The target is a cysteine methyltransferase from Limnobaculum, possibly a single domain of it.

Target sequence: MENDEPSLPTRIYTVVASIPPGKVTTYGTVARLAGAAGAARHVGIILSRLPEGSTLPWFRVVNSQGKISLTGPDYIRQKQALLADGVLFTRSDRINFKIYGWLTQP

Starting nanobody, numbered sequentially along the chain: QVQLVETGGGLVQPGGSLKLSCAASGSSTIIILMGWYRQAPGKQRELVATMNMFGIPYSEDSVKGRFTISRDNAKNTVYLQMNSLKPEDTAVYYCNANTVGGLFYEYWGQGTQVTVSS

Structure prediction before any mutation:
């Protein structure tokens, strides 16, 4: 392996940092764009390791159904961040990818 | 520990062009995203365009087709070619960079004034 290739976490951070304000993508899209297609759960694990106060827009990553996968206080925190970012939810607590999706087509 | 220096701002007539440059120096970390924000008087700072280290660009709708972002990875420099400038583009333009080196960091330049005068 060449030492100049970015690590998987760095590649994932790069994709997540690129999500525009007011847009969302999926764990699967992040994995694919980071060169780790099929590793959507791994994206979740890597994002869960971000220190508190991180400015990386982790909150812009949702599941393939347009839903927040987190629960409890983490769900509230992500939803508040998305609402402050201008992302709205349907009555079924889903995000409409036609309006808010970034590169969400497979 | 990253320093961002913007150049290329100035006064231009509507319909004119400017090319902004932002050079990053002093970095011992990987720069994963560079881009441009702008702030007009009395308004909040807004994103204009970004480019990540993979070459994936983004531009806000208000500038698409008029502004083009490009990057020279060897120089850690990002450029914003601004064409068909409008008075509404008048703002201080700030370079922004995001890095990783164990933690995620964000850096800002001091800004360069762009004035489009009719």
């Amino acid at each position: 392996m060449e030492n100049d290739e970015p690590s998987l976490p760095t590649r994932i951070y790069t994709v997540v940092a690129s999500i525009p304000p007011g847009k969302v993508t999926t764990y699967g899209t992040v994995a694919r764009l980071a060169g780790a297609a099929g590793a959507a759960r791994h994206v979740g694990i890597i994002l869960s390791r971000l220190p508190e106060g991180s400015t990386l827009p982790w909150f812009r990553v949702v599941n393939s159904q347009g839903k927040i996968s987190l629960t409890g206080p983490d769900y509230i925190r992500q939803k508040q961040a998305l609402l402050a970012d201008g992302v709205l939810f349907t009555r079924s607590d889903r995000i409409n990818f036609k309006i808010y999706g970034w590169l969400t087509q497979p | 520990q990253v320093q961002l220096v913007e150049t290329g701002g100035g006064l231009v007539q509507p319909g004119g062009s400017l090319k902004l440059s932002c050079a990053a120096s002093g970095s011992s970390t990987i720069i994963i995203l560079m881009g441009w924000y702008r702030q007009a008087p009395g308004k909040q700072r807004e994103l204009v365009a970004t480019m990540n280290m993979f070459g994936i660009p983004y531009s806000e709708d208000s500038v698409k087709g008029r502004f083009t972002i490009s990057r020279d990875n060897a120089k850690n420099t990002v450029y914003l070619q601004m064409n068909s400038l409008k008075p509404e583009d008048t703002a201080v333009y700030y370079c922004n960079a995001n890095t990783v080196g164990g933690l995620f960091y964000e850096y800002w330049g001091q800004g360069t004034q762009v004035t489009v005068s009719s």

The structures and binding effects described here came from prediction, so they are presumably reasonable estimates, but none was measured.

## Round 1

I30S/I32V/L33I altered CDR1 of the starting design, the first reference. The binder's Ile30 had grazed the target's Thr10, Ile32 had rested on Tyr13 and Thr14, and Leu33 on Ala17. The set was predicted to underperform the reference and was dropped.

Ile33 touched both Ala17 and Ser18, but Ser30 made no lasting contact and Val32 kept only Thr14. The shorter side chains may have covered too little of this target helix.

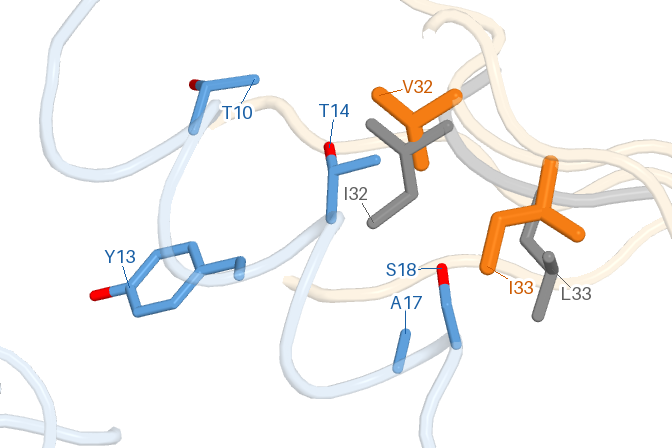
I32V and L33I beside target Thr10, Tyr13, Thr14, Ala17 and Ser18, with old side chains in gray, new ones in orange and target residues in blue. Only one of the repeated predictions is pictured each time, with dashes for its possible hydrogen bonds; the discussion ignores those that don't recur across predictions.

## Round 2

F54T/V100P/F104H replaced Phe54, which lay against the target's Arg11 and Thr14, Val100, against Tyr13, and Phe104, against Ala17, Thr55 and Leu56. Taken together, the changes appeared to disfavor predicted binding strongly.

The variant could not be placed reliably on the target. Two nonpolar contact residues had become polar, and proline may have distorted CDR3, but these effects could not be separated.

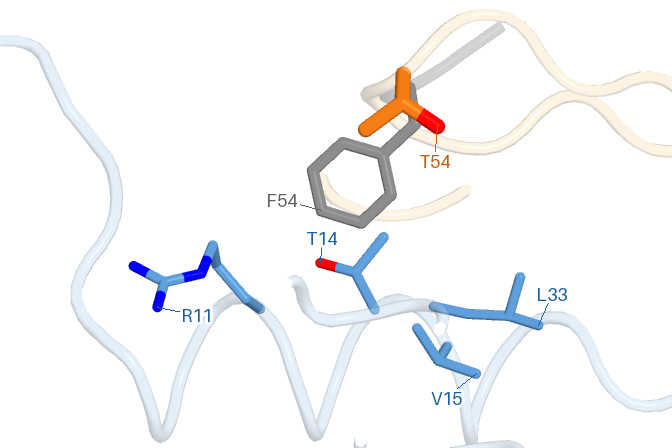
F54T laid onto the earlier pose, near target Arg11, Thr14, Val15 and Leu33.

## Round 3

M53I/F54R/Y58D reworked CDR2, where Met53 touched the target's Pro6 and Thr14, Phe54 touched Arg11 and Thr14, and Tyr58 touched Pro20. The predicted binding outlook was strongly negative.

No dependable binding mode emerged. Arginine would have brought a positive charge near the target's Arg11, and aspartate would have offered Pro20 little nonpolar surface; either could have contributed.

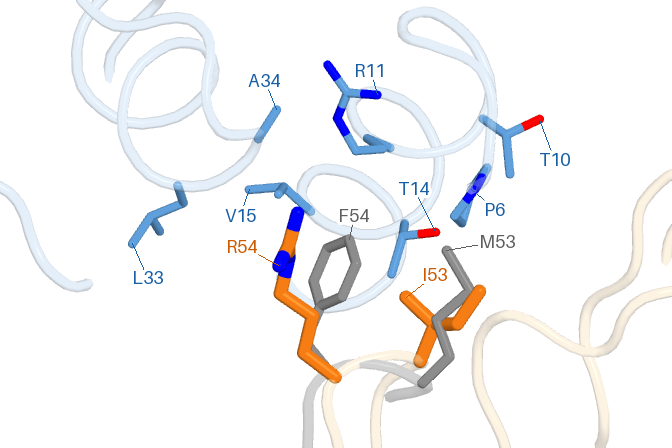
F54R and M53I laid onto the earlier pose, near target Pro6, Thr10, Arg11, Thr14, Val15, Leu33 and Ala34.

## Round 4

I32L/F54L/F104V exchanged one hydrophobic residue for another in each CDR. Ile32 had contacted the target's Tyr13 and Thr14, Phe54 its Arg11 and Thr14, and Phe104 its Ala17, Thr55 and Leu56. Predicted engagement of the target stayed about the same, and the reference was retained.

Both leucines preserved their predecessors' contacts. Val104 gave up Ala17, kept Leu56 and hydrogen-bonded through its backbone to Thr55. Aromatic rings seemed dispensable at 54 and 104.

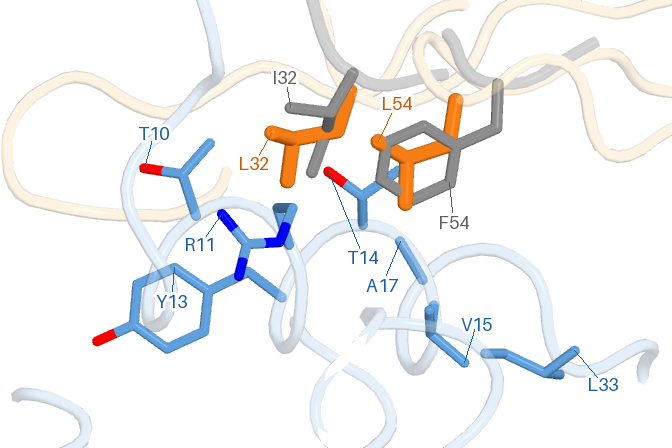
F54L and I32L beside target Thr10, Arg11, Tyr13, Thr14, Val15, Ala17 and Leu33.

## Round 5

L33R replaced the CDR1 leucine that sat on the target's Ala17. Against the reference, it was predicted to lose on binding by a wide margin.

The position of the binder became uncertain. Alanine offers only a methyl group, so a long, charged side chain there probably had neither room nor a partner for its charge.

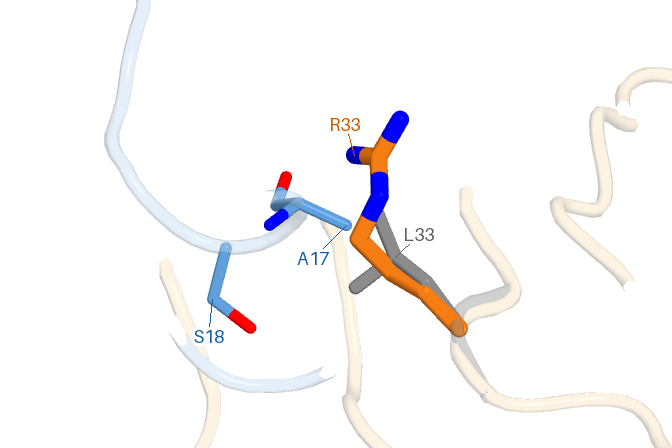
L33R laid onto the earlier pose, near target Ala17 and Ser18.

## Round 6

F54L/Y58H/T99A changed Phe54, next to the target's Arg11 and Thr14, Tyr58, next to Pro20, and Thr99, which had no regular contact. Relative to the reference, the variant was expected to bind better, and it became the new reference.

Leu54 held Thr14 without Arg11, His58 stayed on Pro20, and Ala99 remained off the target. The contacts did not explain the gain, and no single change could be credited.

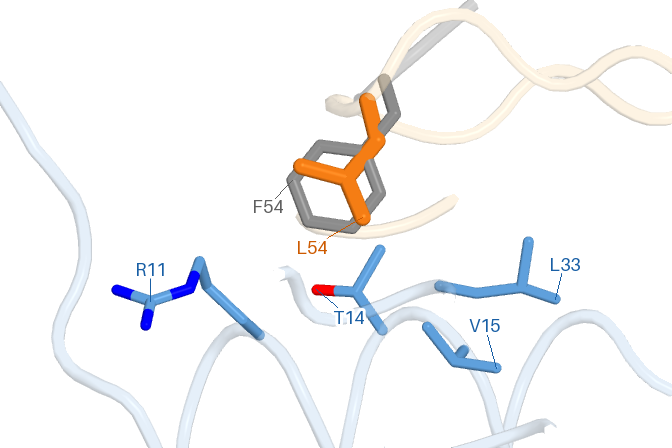
F54L beside target Arg11, Thr14, Val15 and Leu33.

## Round 7

M53H replaced a CDR2 methionine that now lay among the target's Pro6, Thr10 and Thr14. The substitution was predicted to underperform the reference severely.

The complex could no longer be modelled with confidence. A flexible, nonpolar methionine can mold itself to a proline ring and threonine methyl groups, which a rigid, polar imidazole probably could not.

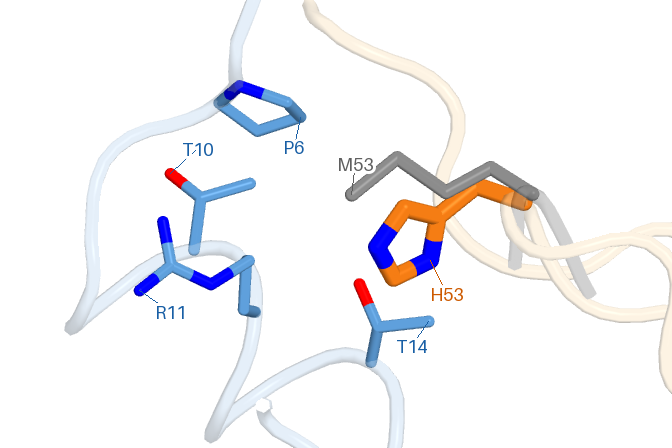
M53H laid onto the earlier pose, near target Pro6, Thr10, Arg11 and Thr14.

## Round 8

L33N put an amide in place of the leucine touching the target's Ala17 and Ser18. Taken on its own, it appeared to disfavor predicted binding heavily.

No trustworthy pose was found. Asparagine is close to leucine in size, so this result, alongside L33R, suggested that the position needed nonpolar character.

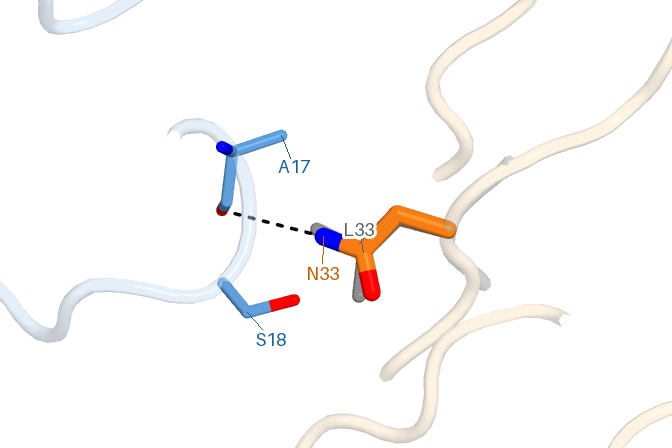
L33N near target Ala17 and Ser18.

## Round 9

I30T changed the CDR1 isoleucine that leaned on the target's Thr10. The predicted binding outlook was roughly neutral, and Ile30 was kept.

Thr30 made no consistent contact, so the interaction with Thr10 probably mattered little. In hindsight, the lost contact at position 30 was an unlikely explanation for round 1.

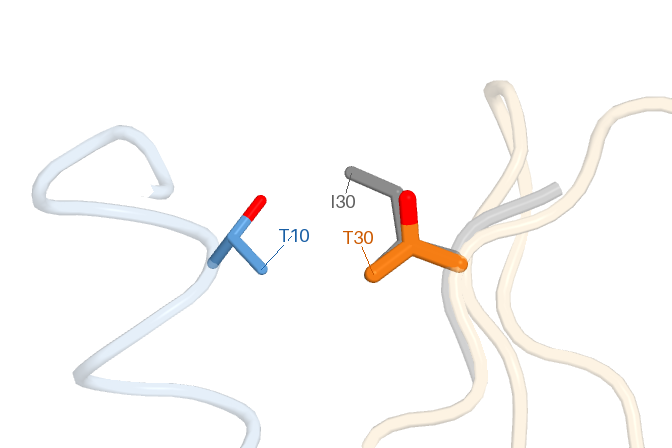
I30T beside target Thr10.

## Round 10

L33I/L54F/V100N altered Leu33, on the target's Ala17 and Ser18, Leu54, on Thr14, and Val100, on Tyr13. Predicted engagement of the target waned sharply.

The variant found no convincing place on the target. Ile33 and Phe54 had each appeared in designs that docked, which cast suspicion on the polar Asn100 facing Tyr13, although that change was not isolated.

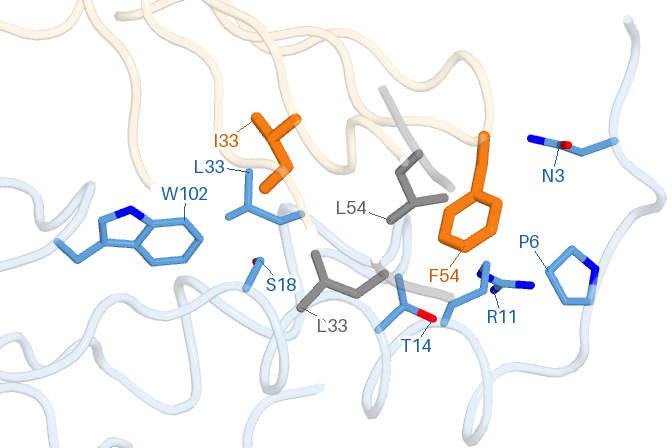
L54F and L33I near target Asn3, Pro6, Arg11, Thr14, Ser18, Leu33 and Trp102.

## Round 11

F104V shrank the CDR3 residue that spanned the target's Ala17, Thr55 and Leu56. Against the reference, it was predicted to win on binding, and it was carried forward.

Val104 nestled against Tyr13, Leu50 and Leu56, while its backbone hydrogen-bonded to Ser54 and to the backbone of Thr55. The binder's Leu47 also gained a contact with Pro20, Asn98 with Ala17, and Leu103 with Pro51. The smaller side chain probably let CDR3 settle closer to the target loop. No net benefit had shown in round 4, where the surrounding sequence differed.

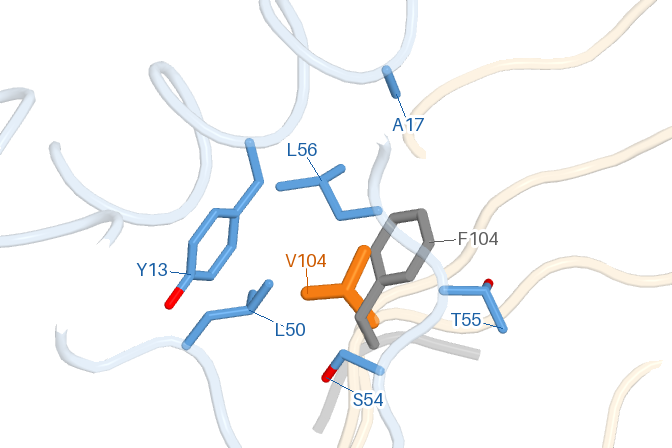
F104V beside target Tyr13, Ala17, Leu50, Ser54, Thr55 and Leu56.

## Round 12

I32V/Y105R/E106G changed Ile32, against the target's Tyr13 and Thr14, and two neighbors of its Thr55: Tyr105 rested on it, and Glu106 bonded to it through the backbone. Relative to the reference, the variant was expected to bind far worse.

Val32 lost Tyr13, as in round 1, and Arg105 only brushed Thr55, though Gly106 kept the hydrogen bond. The binder's Met53, Asn98 and Leu103 also let go of Thr10, Ala17 and Gly53, respectively. Packing seemed to have loosened on both helix and loop.

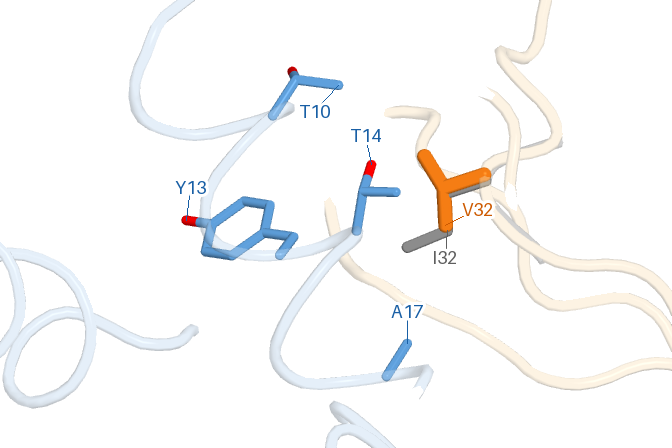
I32V beside target Thr10, Tyr13, Thr14 and Ala17.

## Round 13

E106S replaced the glutamate whose backbone hydrogen-bonded to the target's Thr55. The substitution was predicted to roughly match the reference and was not adopted.

Ser106 made the same bond, and the binder's Asn98 slipped off Ala17 at no evident cost. A main-chain interaction plausibly had little need of the glutamate side chain.

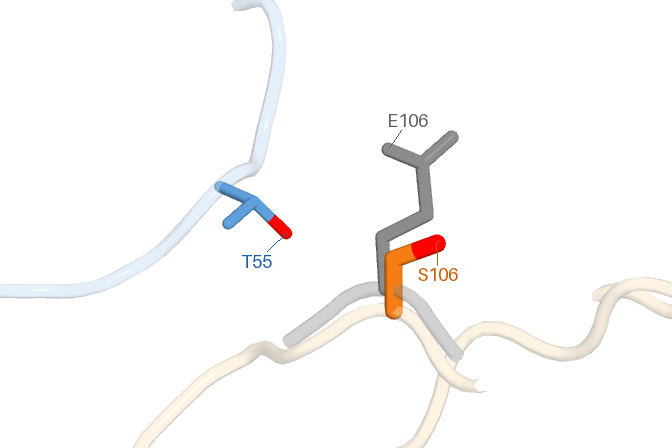
E106S beside target Thr55.

## Round 14

N52Y replaced the CDR2 asparagine that sat against the target's Thr14 and hydrogen-bonded to Ser18. Taken on its own, it appeared to disfavor predicted binding greatly.

The modelled pose became unreliable. Tyrosine was probably too bulky for a site so close to the helix, and unlikely to reproduce the short-range bond to Ser18.

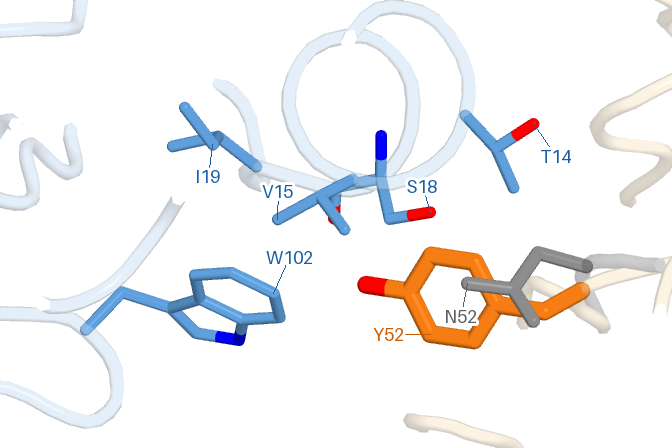
N52Y laid onto the earlier pose, near target Thr14, Val15, Ser18, Ile19 and Trp102.

## Round 15

I32L/L54I/L103Y changed Ile32, on the target's Tyr13 and Thr14, Leu54, on Arg11 and Thr14, and Leu103, on Pro51 and Gly53. The predicted binding outlook was markedly negative.

Leu32 added Ala17, but Ile54 merely skimmed the target's Thr14, Val15 and Leu33, and Tyr103 kept only Pro51. The binder's Met53 lost Thr10, and Val104 lost Tyr13 and Leu50 despite gaining a backbone bond to Thr55. Branching near the backbone at 54, or bulk at 103, may have unseated the loops.

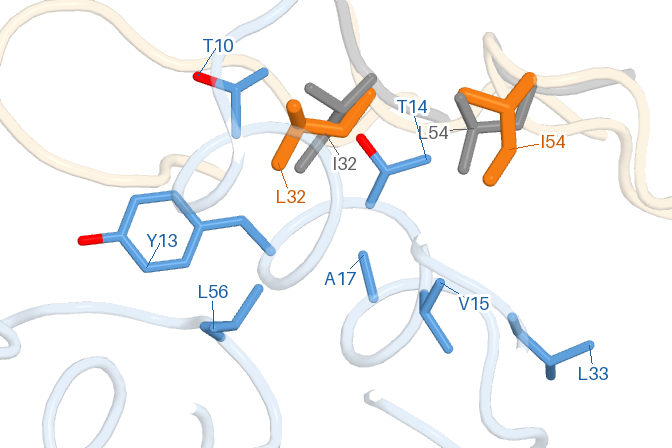
I32L and L54I beside target Thr10, Tyr13, Thr14, Val15, Ala17, Leu33 and Leu56.

## Round 16

N98Y enlarged a CDR3 residue that touched only the target's Ala17. Predicted engagement of the target intensified, and the variant became the reference.

Tyr98 reached Ala17, Leu56 and Pro57 and hydrogen-bonded to the backbone of Thr55. The binder's Tyr37 gained Pro21, and Val104 formed a main-chain bond with Leu56. The ring apparently bridged the target's helix and loop, filling space that asparagine had left open.

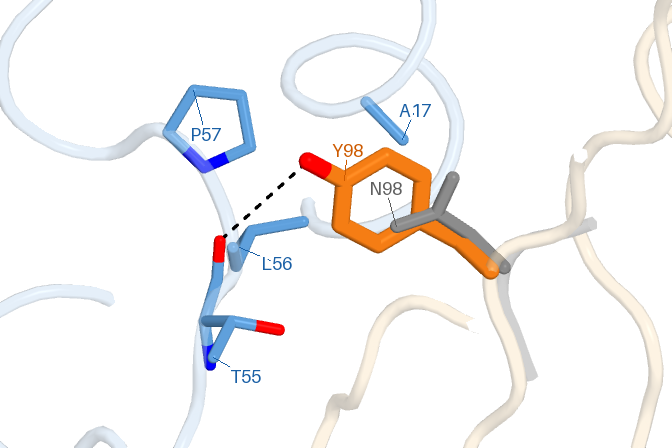
N98Y beside target Ala17, Thr55, Leu56 and Pro57.

## Round 17

I32L/Y98N/L103R replaced Ile32, on the target's Tyr13 and Thr14, the bridging Tyr98, on Ala17 and Thr55 through Pro57, and Leu103, on Pro51 and Gly53. Against the reference, the variant was predicted to lose heavily on binding.

The binder shifted, and none of the new residues held a stable contact. Its Tyr37 left Pro21, and Val104 left Leu50 and Ser54. Undoing N98Y probably contributed, but earlier designs had docked with Asn98 and with Leu32, so Arg103 was also suspect.

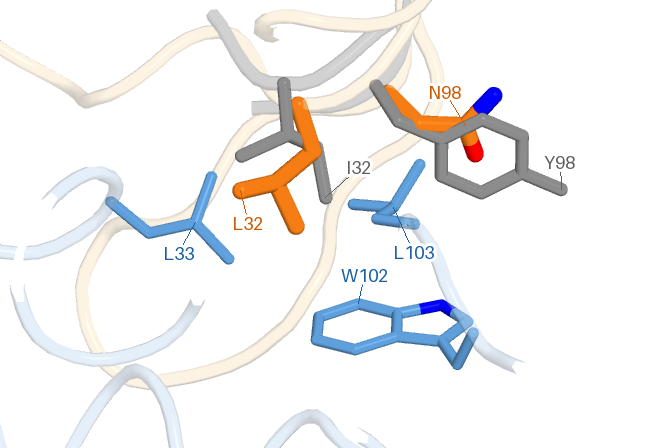
I32L and Y98N with the old binder laid onto the new pose, near target Leu33, Trp102 and Leu103.

## Round 18

I32L/L33V/L103N changed Ile32, against the target's Tyr13 and Thr14, Leu33, against Ala17 and Ser18, and Leu103, against Pro51 and Gly53. Relative to the reference, the variant was expected to bind better, and all three changes were kept.

Leu32 and Val33 preserved the helix contacts. Asn103 touched Pro51 and Ser54 and hydrogen-bonded to the backbone of Glu52. The binder's Ile56 gained the target's Leu33 and Val100 regained Tyr13, while Tyr98 lost Leu56 and its Thr55 bond, and Val104 lost Leu50. A small amide plausibly suited the loop's exposed backbone, though the gain belonged to the set as a whole.

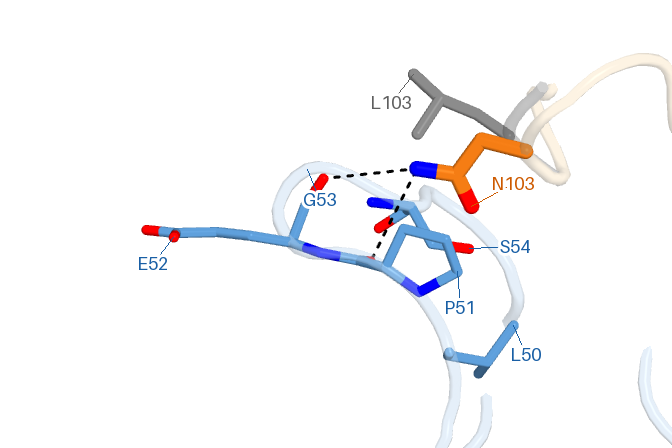
L103N beside target Leu50, Pro51, Glu52, Gly53 and Ser54.

## Round 19

L32K/M53Q/Y105S replaced Leu32, on the target's Tyr13 and Thr14, Met53, on Pro6, Thr10 and Thr14, and Tyr105, in slight contact with Gly53 and Thr55. The set was predicted to underperform the reference by far.

No credible complex was obtained. Placing a charge and an amide against the largely nonpolar patch around Thr14 was the likely cause, though the loss of Tyr105 could have added to it.

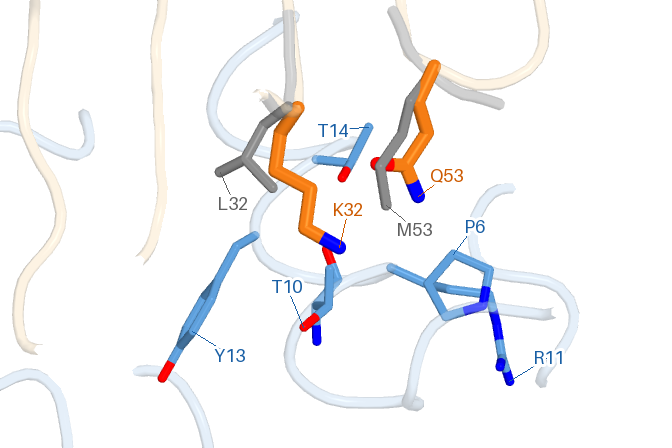
L32K and M53Q laid onto the earlier pose, near target Pro6, Thr10, Arg11, Tyr13 and Thr14.

## Final design

The best design came from round 18 and carried I32L/L33V/F54L/Y58H/N98Y/T99A/L103N/F104V. It was predicted to bind far better than the start, with a confidently modelled interface.

Final sequence: QVQLVETGGGLVQPGGSLKLSCAASGSSTIILVMGWYRQAPGKQRELVATMNMLGIPHSEDSVKGRFTISRDNAKNTVYLQMNSLKPEDTAVYYCNAYAVGGNVYEYWGQGTQVTVSS

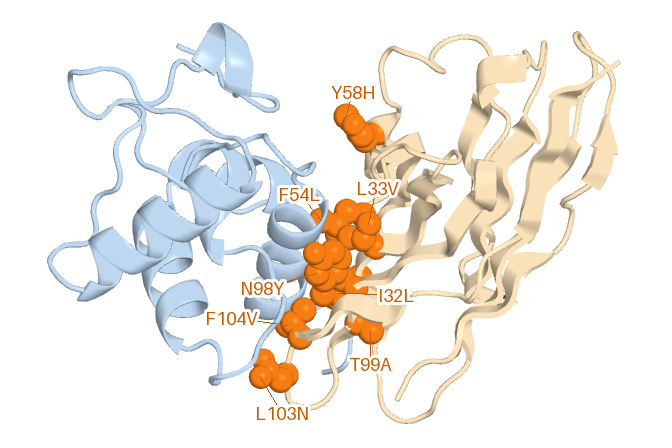
The final complex, with the target in pale blue, the binder in pale orange and side chains that differ from the start as orange spheres.

## What the target wants

The predictions favored nonpolar cover over the target helix from Thr10 to Ser18. The binder supplied it with leucine or isoleucine at 32, valine or leucine at 33, methionine at 53, leucine at 54 and valine at 100, while a compact Asn52 hydrogen-bonded to Ser18. Its Tyr37, Leu47 and His58 covered the target's Pro20 and Pro21.

Along the target loop from Leu50 to Pro57, the predictions favored a close fit with backbone hydrogen bonds. The clearest evidence, from single changes, supported a small hydrophobic valine at binder position 104 and a large aromatic tyrosine at 98. Asparagine at 103 was supported only in combination. Positions 30 and 106 tolerated small polar residues.

The predictions argued most directly against charge or polarity at binder position 33, histidine at 53 and a bulky ring at 52. Valine or lysine at 32, threonine, arginine or isoleucine at 54, proline or asparagine at 100, tyrosine or arginine at 103, and replacements for Tyr105 appeared only in disfavored combinations, so they warranted caution on weaker evidence.